# Side-chain replacements in a minibinder for an anti-sigma factor antagonist

The target is a bacterial anti-sigma factor antagonist.

Target sequence: MRTAGVTITTDVQAQGAVLVLTGDLDVRSTSELRTAIYEHLRVHGSYTDGQVLLDISGVHSVDATALKVLAAASRRARRHGGRVVLRGACPAVRRMLHLTHLIRLIELERLPISA

Starting binder sequence: MTEEERDREFNEALSRHLDKAENGPYAAFFMKWMDRESVEKASPEEREREQKAYDEMGEDFEEFYEHYEDRGDN

Computed backbone of the complex, before any changes:
């Protein structure tokens, strides 16, 4: 029985594909998350210069298990000359990345200067 | 060492690092930082202990990270 704690969709744009995540990233969703990220890397890797952009603005919580998946995916992307970039991480998620020092492995998208 | 073996070693080291954050000597620090209100109310003595724990966890991370990420840009 699968517990659906996250919704994962791919938004393909002219500039590249974006994985959009909504809900909770925890042990219930890590297998689906891993599959989505790695498949995205296989399908779009050379097309997007190896970058996997994850929009997590709709993610409310991230646990250690989900952090492992993100870190492993980021390391795998780097071996292919790319990277995993997070868009829209909420303050709690940003704090967790810093506390665990995983900010060294997982890149946050820089926001343009807003007026 | 194969790429699969290197991935396995990295994932095991990462699991140990995160396990220390949640269940080891840093557990109180990790749980406190997940609680926003407790962080805002920390005393000077608590903040000093938390900074020390944060720095020690950073040293642990840097040691494994240098062994698995900076060697040859795999």
């Amino acid at each position: 029985m699968r517990t659906a704690g996250v919704t994962i969709t791919t938004d393909v744009q002219a500039q590249g594909a974006v994985l959009v995540l909504t809900g909770d990233l925890d042990v219930r969703s890590t297998s689906e998350l891993r599959t989505a990220i790695y498949e995205h890397l296989r399908v779009h890797g050379s097309y997007t210069d190896g970058q996997v952009l994850l929009d997590i603005s709709g993610v409310h919580s991230v646990d250690a298990t989900a952090l492992k998946v993100l870190a492993a995916a980021s390391r795998r992307a780097r071996r292919h000359g790319g990277r995993v970039v997070l868009r829209g991480a909420c303050p709690a998620v940003r704090r967790m990345l810093h506390l665990t020092h995983l900010i060294r492995l997982i890149e946050l998208e820089r926001l343009p200067i807003s007026a | 060492m194969t790429e699969e073996e290197r991935d396995r070693e990295f994932n095991e080291a990462l699991s140990r690092h995160l396990d220390k954050a949640e269940n080891g000597p840093y557990a109180a620090f990790f749980m406190k930082w997940m609680d926003r209100e407790s962080v805002e109310k920390a005393s000077p003595e608590e903040r000093e202990r938390e900074q020390k724990a944060y720095d020690e966890m950073g040293e642990d991370f840097e040691e494994f990270y240098e062994h698995y990420e900076d060697r040859g840009d795999n």

Every structure and every change in binding described here comes from prediction, not measurement.

## Binder helix 1 and the C-terminal loop

Versus the starting binder, which is the first reference, F10→A/L18→A is predicted to bind worse. Both replacements trim large hydrophobic side chains on helix 1 to a methyl group. Neither binder can be placed reliably on the target, so the loss cannot be traced to a contact or to either position alone.

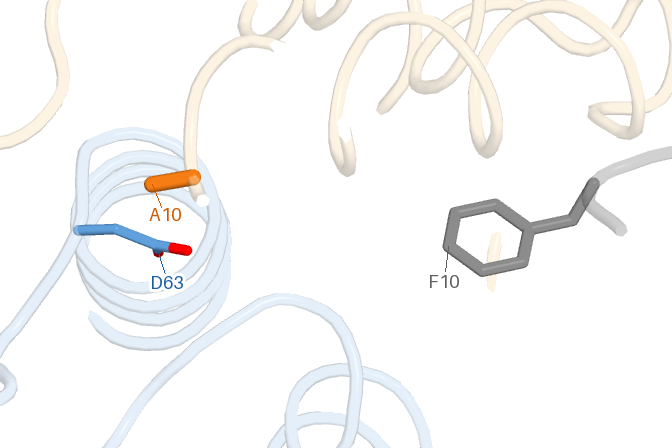
F10→A near target D63, with the old binder laid onto the new pose, the old side chain gray, the new one orange and the target blue. These views use one predicted model apiece and draw its polar contacts as dashes; only those that persist from model to model count as bonds in the text.

R71→I leaves predicted affinity for the target about as it is. It exchanges a positive charge in the C-terminal loop for a branched hydrophobic group, but the binding geometry stays uncertain, and the reference stands.

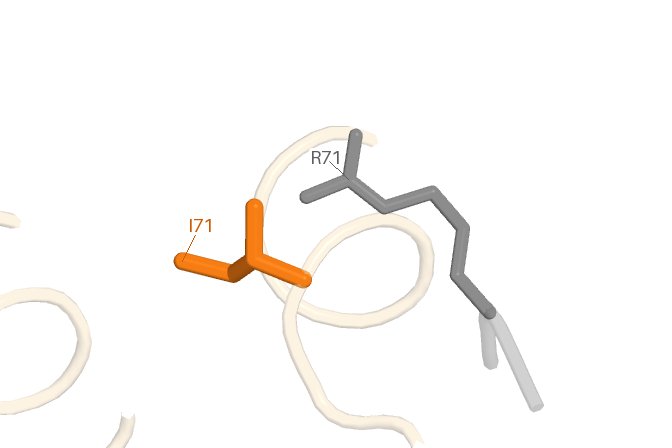
R71→I, with the old binder overlaid on the new pose and no target residue near enough to draw.

The computed verdict on L18→P is that binding worsens. There are no dependable contacts to compare, although proline lacks a backbone amide hydrogen and may disturb helix 1. L18 stays.

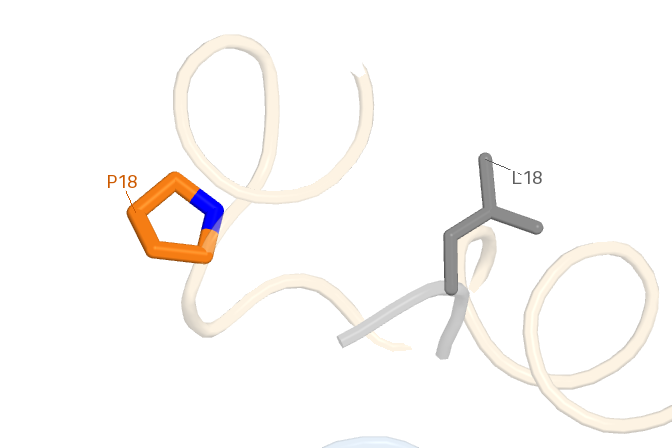
L18→P, with the old binder overlaid on the new pose and no target residue in range.

## Binder helices 2 and 4

The predicted outcome of F29→L/E62→Q is essentially no change in engagement of the target. Helix 2 gives up an aromatic ring and helix 4 a negative charge, with no clear docking arrangement before or after. Neither replacement is kept.

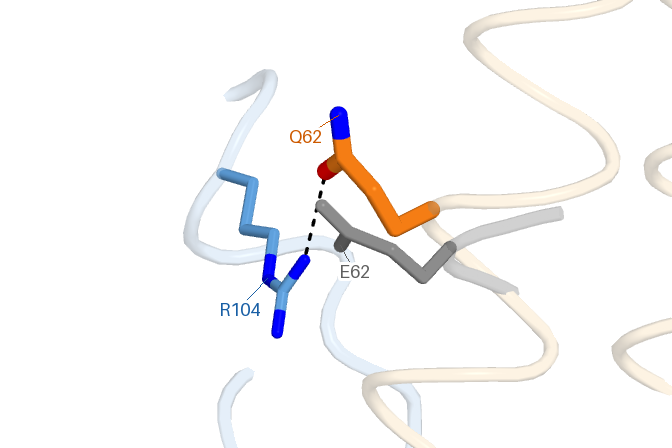
E62→Q, shown with target R104.

For the binder carrying M34→L/Y68→F, modelled association is on par with the reference. Unlike the reference, this design has readable contacts: L34 on helix 2 rests against target M96, and F68 on helix 4 grazes target R75. They bring no clear advantage, and the pair is set aside.

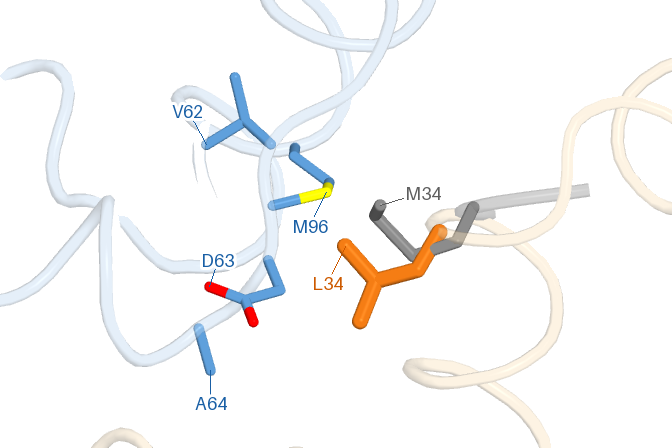
M34→L with target V62, D63, A64 and M96, the old binder overlaid on the new pose.

According to the prediction, the H67→L design binds better than the reference. Where the placement was uncertain, binder L67 on helix 4 now makes a backbone hydrogen bond to target R75. A leucine side chain cannot supply that bond, so the benefit may be indirect, perhaps through a steadier helix end. This design becomes the reference.

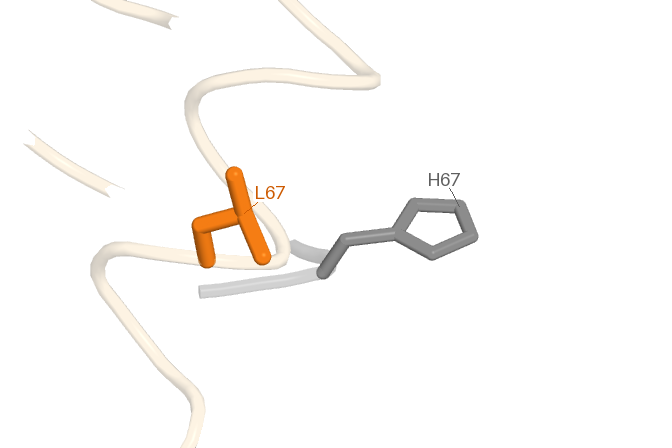
H67→L, with the old binder overlaid on the new pose and no target residue close enough to show.

## The target-facing side of helix 1

Versus the new reference, L18→K is predicted to bind far worse. Binder L18 lies against target K68 and T100, whereas the lysine design has no reliable placement. A positive charge beside target K68 is plausibly repulsive. The losses with proline and the alanine pair also fit a need for a helix-compatible hydrophobic residue here, and L18 is retained.

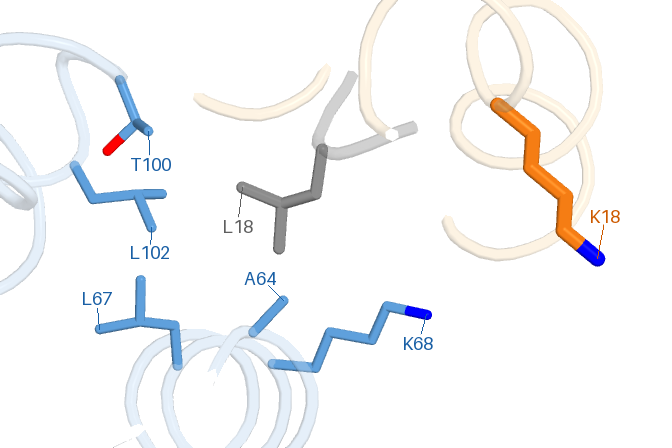
L18→K laid onto the earlier design's pose, with target A64, L67, K68, T100 and L102.

D7→L weakens predicted affinity for the target. In the reference, D7 on helix 1 forms salt bridges with target R75, R76 and R79. With leucine, the docking becomes uncertain, probably because a neutral side chain cannot balance this cluster of positive charge. The aspartate stays.

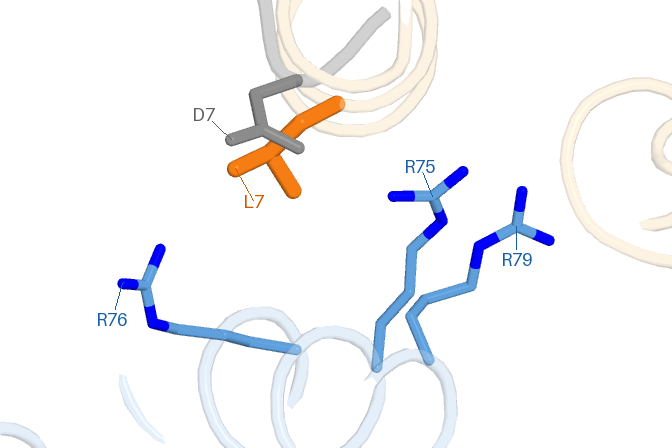
D7→L beside target R75, R76 and R79.

## Around target R78 and L105

The computed verdict on R36→P/R71→I is improved binding. On helix 3, R36 only brushes target R95, and P36 has no persistent contact in this design. In the loop, R71 skims target R78, while I71 settles against target R75 and R78. Elsewhere, binder M57 gains packing with target T100 and binder Y68 a backbone hydrogen bond to target R75, though binder E69 loses its salt bridge to target R78.

Removing positive charges near target arginines may relieve repulsion. R71→I alone is neutral in the starting binder, but that is a different background, so neither replacement can take sole credit. Both are carried forward.

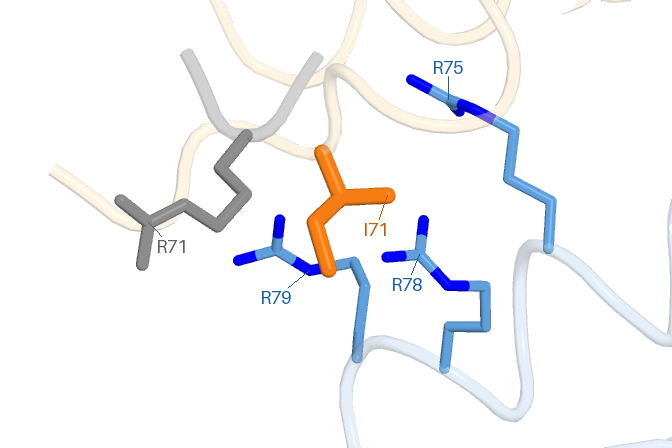
R71→I beside target R75, R78 and R79.

The predicted outcome of F64→V is an improvement in engagement. On helix 4, F64 presses against target L102 and L105, whereas valine hardly reaches L105. Binder S15 gains a hydrogen bond to target K68, and binder W33 and F61 gain packing with target L99 and L102, respectively. Binder L18 loses contact with target L67, as does M57 with target T100, and Y68 loses a hydrogen bond to target S74. The smaller side chain may let its neighbours seat more comfortably. V64 joins the reference.

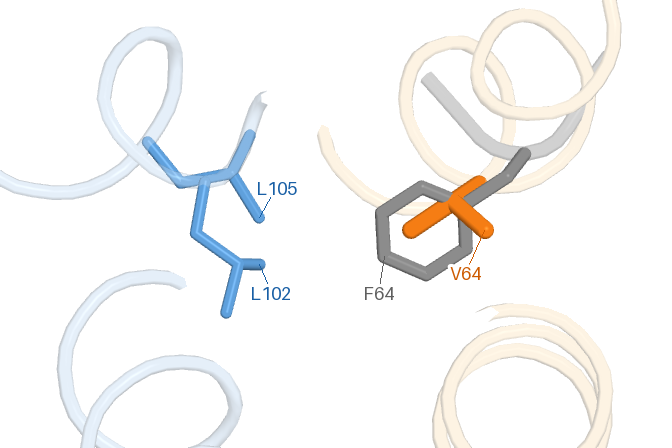
F64→V with target L102 and L105.

## Contacts with target T100, R104 and R79

For the binder carrying H17→Y, predicted association matches the reference. Both residues hydrogen bond from helix 1 to the backbone of target T100. Tyrosine also leans on that threonine, but the bond from binder S15 to target K68 disappears, possibly offsetting the gain. H17 is kept.

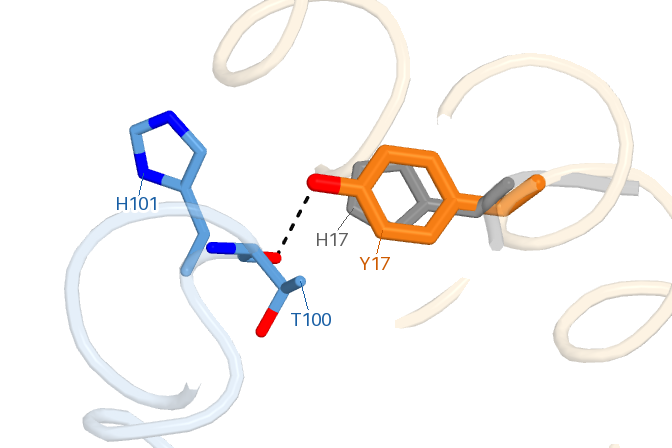
H17→Y with target T100 and H101.

According to the prediction, the Y65→K design binds much like the reference. Y65 on helix 4 contacts target R104 and L105, and lysine keeps only L105, presumably through its hydrocarbon stem. Among other shifts, binder G58 gains a backbone hydrogen bond to target R104, while binder E69 loses its bonds to target R78. The ring seems dispensable in this setting, but lysine is not adopted.

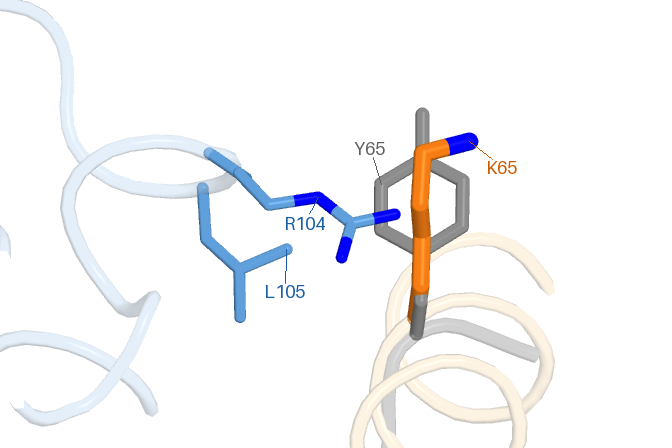
Y65→K with target R104 and L105.

E3→Q leaves computed affinity roughly unchanged. Near the start of helix 1, E3 lies against target R79 and forms a salt bridge with it. Glutamine preserves the packing and substitutes a hydrogen bond, which appears sufficient. The reference stands.

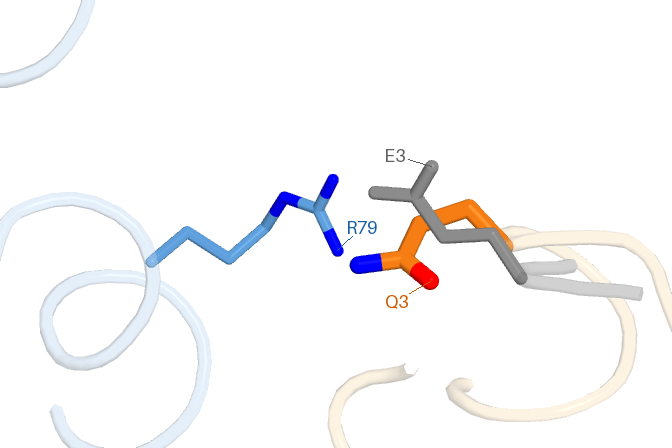
E3→Q beside target R79.

The predicted verdict on E3→R is that binding holds steady. Arginine still rests against target R79, although the salt bridge gives way to neighbouring like charges. Since negative, neutral and positive residues fare alike, charge seems to matter little here, perhaps because water screens it. E3 remains.

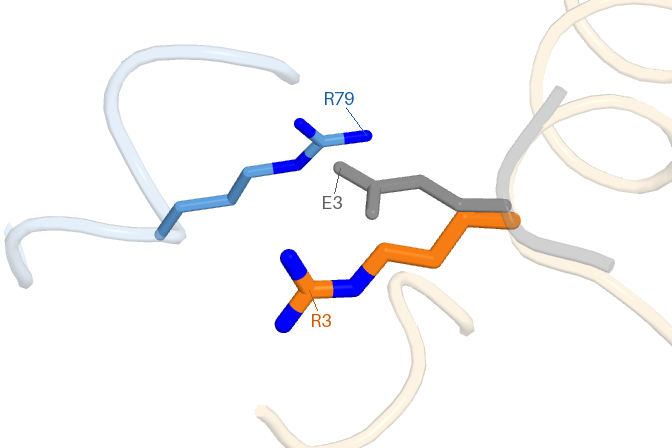
E3→R beside target R79.

## The target's H101 loop and nearby helices

The modelled outcome of G58→Y is a loss in engagement. G58 on helix 4 makes a backbone hydrogen bond to target H101. Tyrosine instead packs against that histidine and hydrogen bonds to target R104, while binder E62 loses its salt bridge to R104. Glycine probably allows a close approach that a bulky ring obstructs, and it is retained.

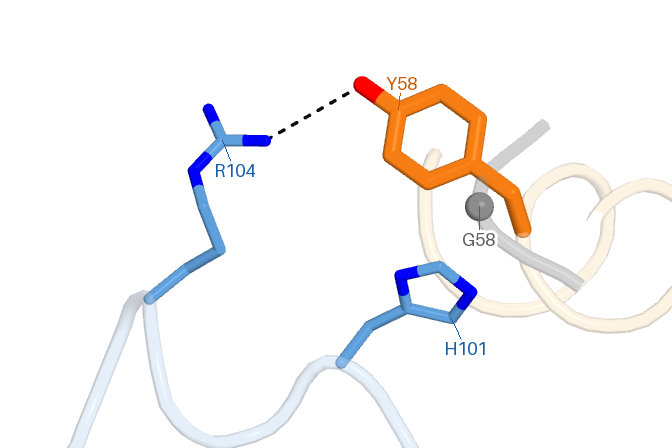
G58→Y with target H101 and R104.

For the binder carrying A21→I, predicted association is favored over the reference. On helix 1, alanine scarcely reaches target T100, while isoleucine packs against it, plausibly filling spare room by the threonine's methyl group. Binder M34 and M57 also gain packing with target R95 and H101, respectively, and binder E69 loses a backbone hydrogen bond to target R78. I21 is carried forward.

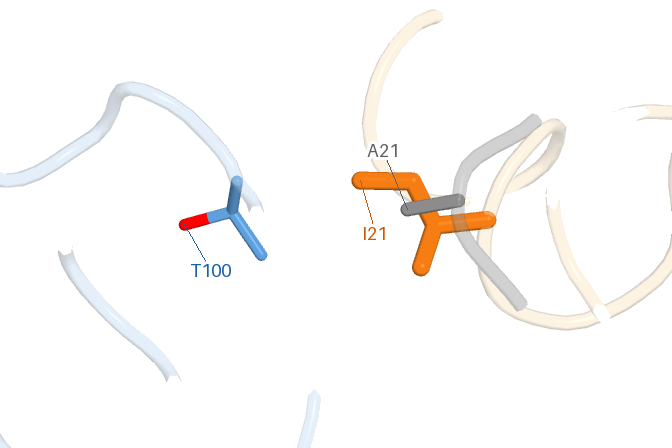
A21→I beside target T100.

Versus this reference, F61→D is predicted to bind far worse. F61 on helix 4 nestles among target H101, L102, R104 and L105, where aspartate holds no lasting contact. Binder M34 also loses packing with target R95 and L99, and gains such as a salt bridge from binder E50 to target R95 do not compensate. Despite its arginine, this patch appears to need hydrophobic bulk, and F61 stays.

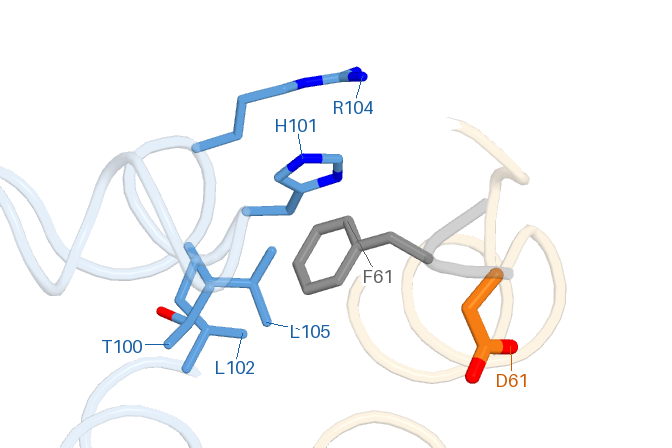
F61→D with target T100, H101, L102, R104 and L105.

Y54→G greatly weakens predicted affinity. The backbone hydrogen bond to target H101 survives, but the ring's packing against that histidine is gone. The missing surface is a likely cause, and glycine may also loosen helix 4. Y54 is kept.

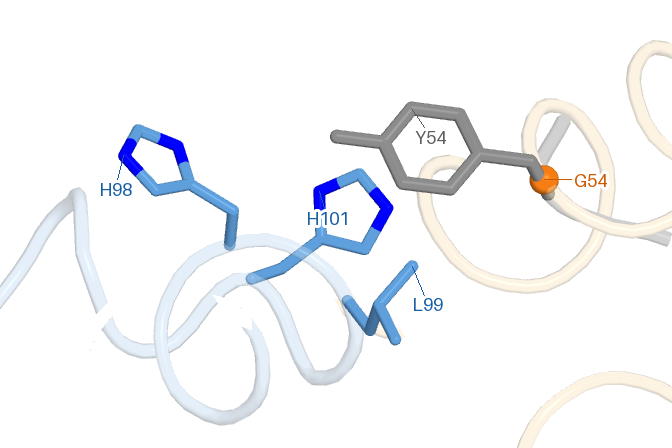
Y54→G with target H98, L99 and H101.

The computed verdict on Y65→A/Y68→L is that binding worsens sharply. On helix 4, Y65 covers target R104 and L105, while alanine only grazes R104. L68 keeps the tyrosine's contacts with target R75, R78 and L105 but misses S74. Binder D7 also loses its salt bridge to target R76, M57 its packing with target H101, and D70 its backbone hydrogen bond to target R75. Since lysine is tolerated at position 65, the cause could be alanine's shortness, the missing ring at 68, or both. Neither replacement is kept.

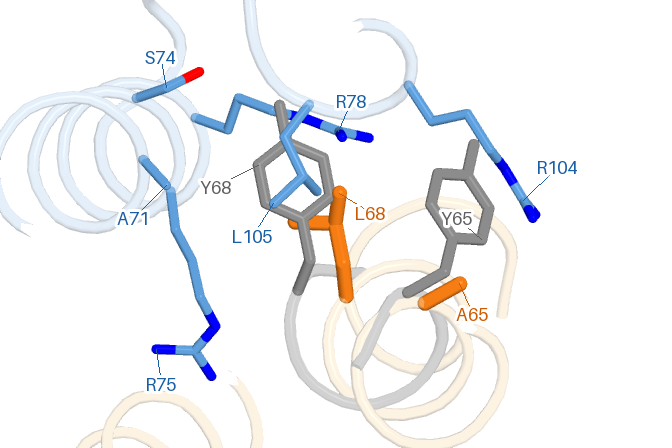
Y65→A/Y68→L with target A71, S74, R75, R78, R104 and L105.

## The whole interface

The best design overall carries A21→I/R36→P/F64→V/H67→L/R71→I. It is predicted to bind far better than the start, and its interface is modelled with confidence.

Final binder sequence: MTEEERDREFNEALSRHLDKIENGPYAAFFMKWMDPESVEKASPEEREREQKAYDEMGEDFEEVYELYEDIGDN

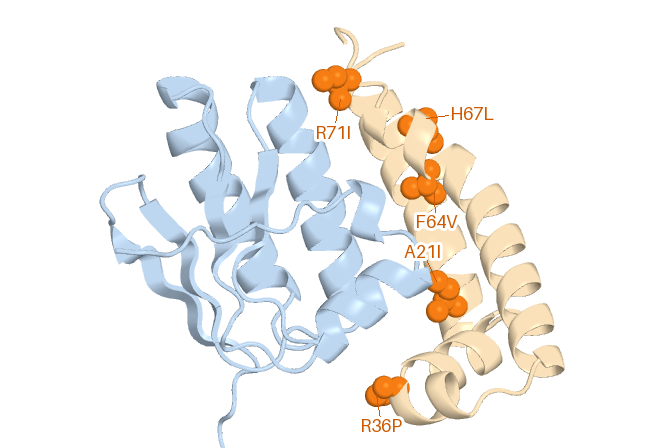
The final complex, with the target pale blue, the binder pale orange and side chains that differ from the start as orange spheres.

The predictions favor a binder that covers the target's L99 to L105 stretch with hydrophobic side chains. Aromatic F61 and Y54 are central around target H101, while aliphatic L18 and I21 suit target T100. Binder F29, F30, W33 and M34 extend this surface over target L99, though their individual contributions are untested. Size has to match the site: glycine is preferred to tyrosine at binder position 58, and valine to phenylalanine at 64.

Along the target's arginine-rich helix, the predictions favor an acidic residue at binder position 7, facing target R75, R76 and R79. They also favor binder L67, and P36 together with I71 in place of two arginines. Binder positions 3, 17 and 65 tolerate the single replacements tried.

The changes to avoid, by these predictions, are a charge at binder position 18 or 61, proline at 18, loss of the acid at 7, a bulky ring at 58, removal of the side chain at 54, and shrinking Y65 and Y68 together.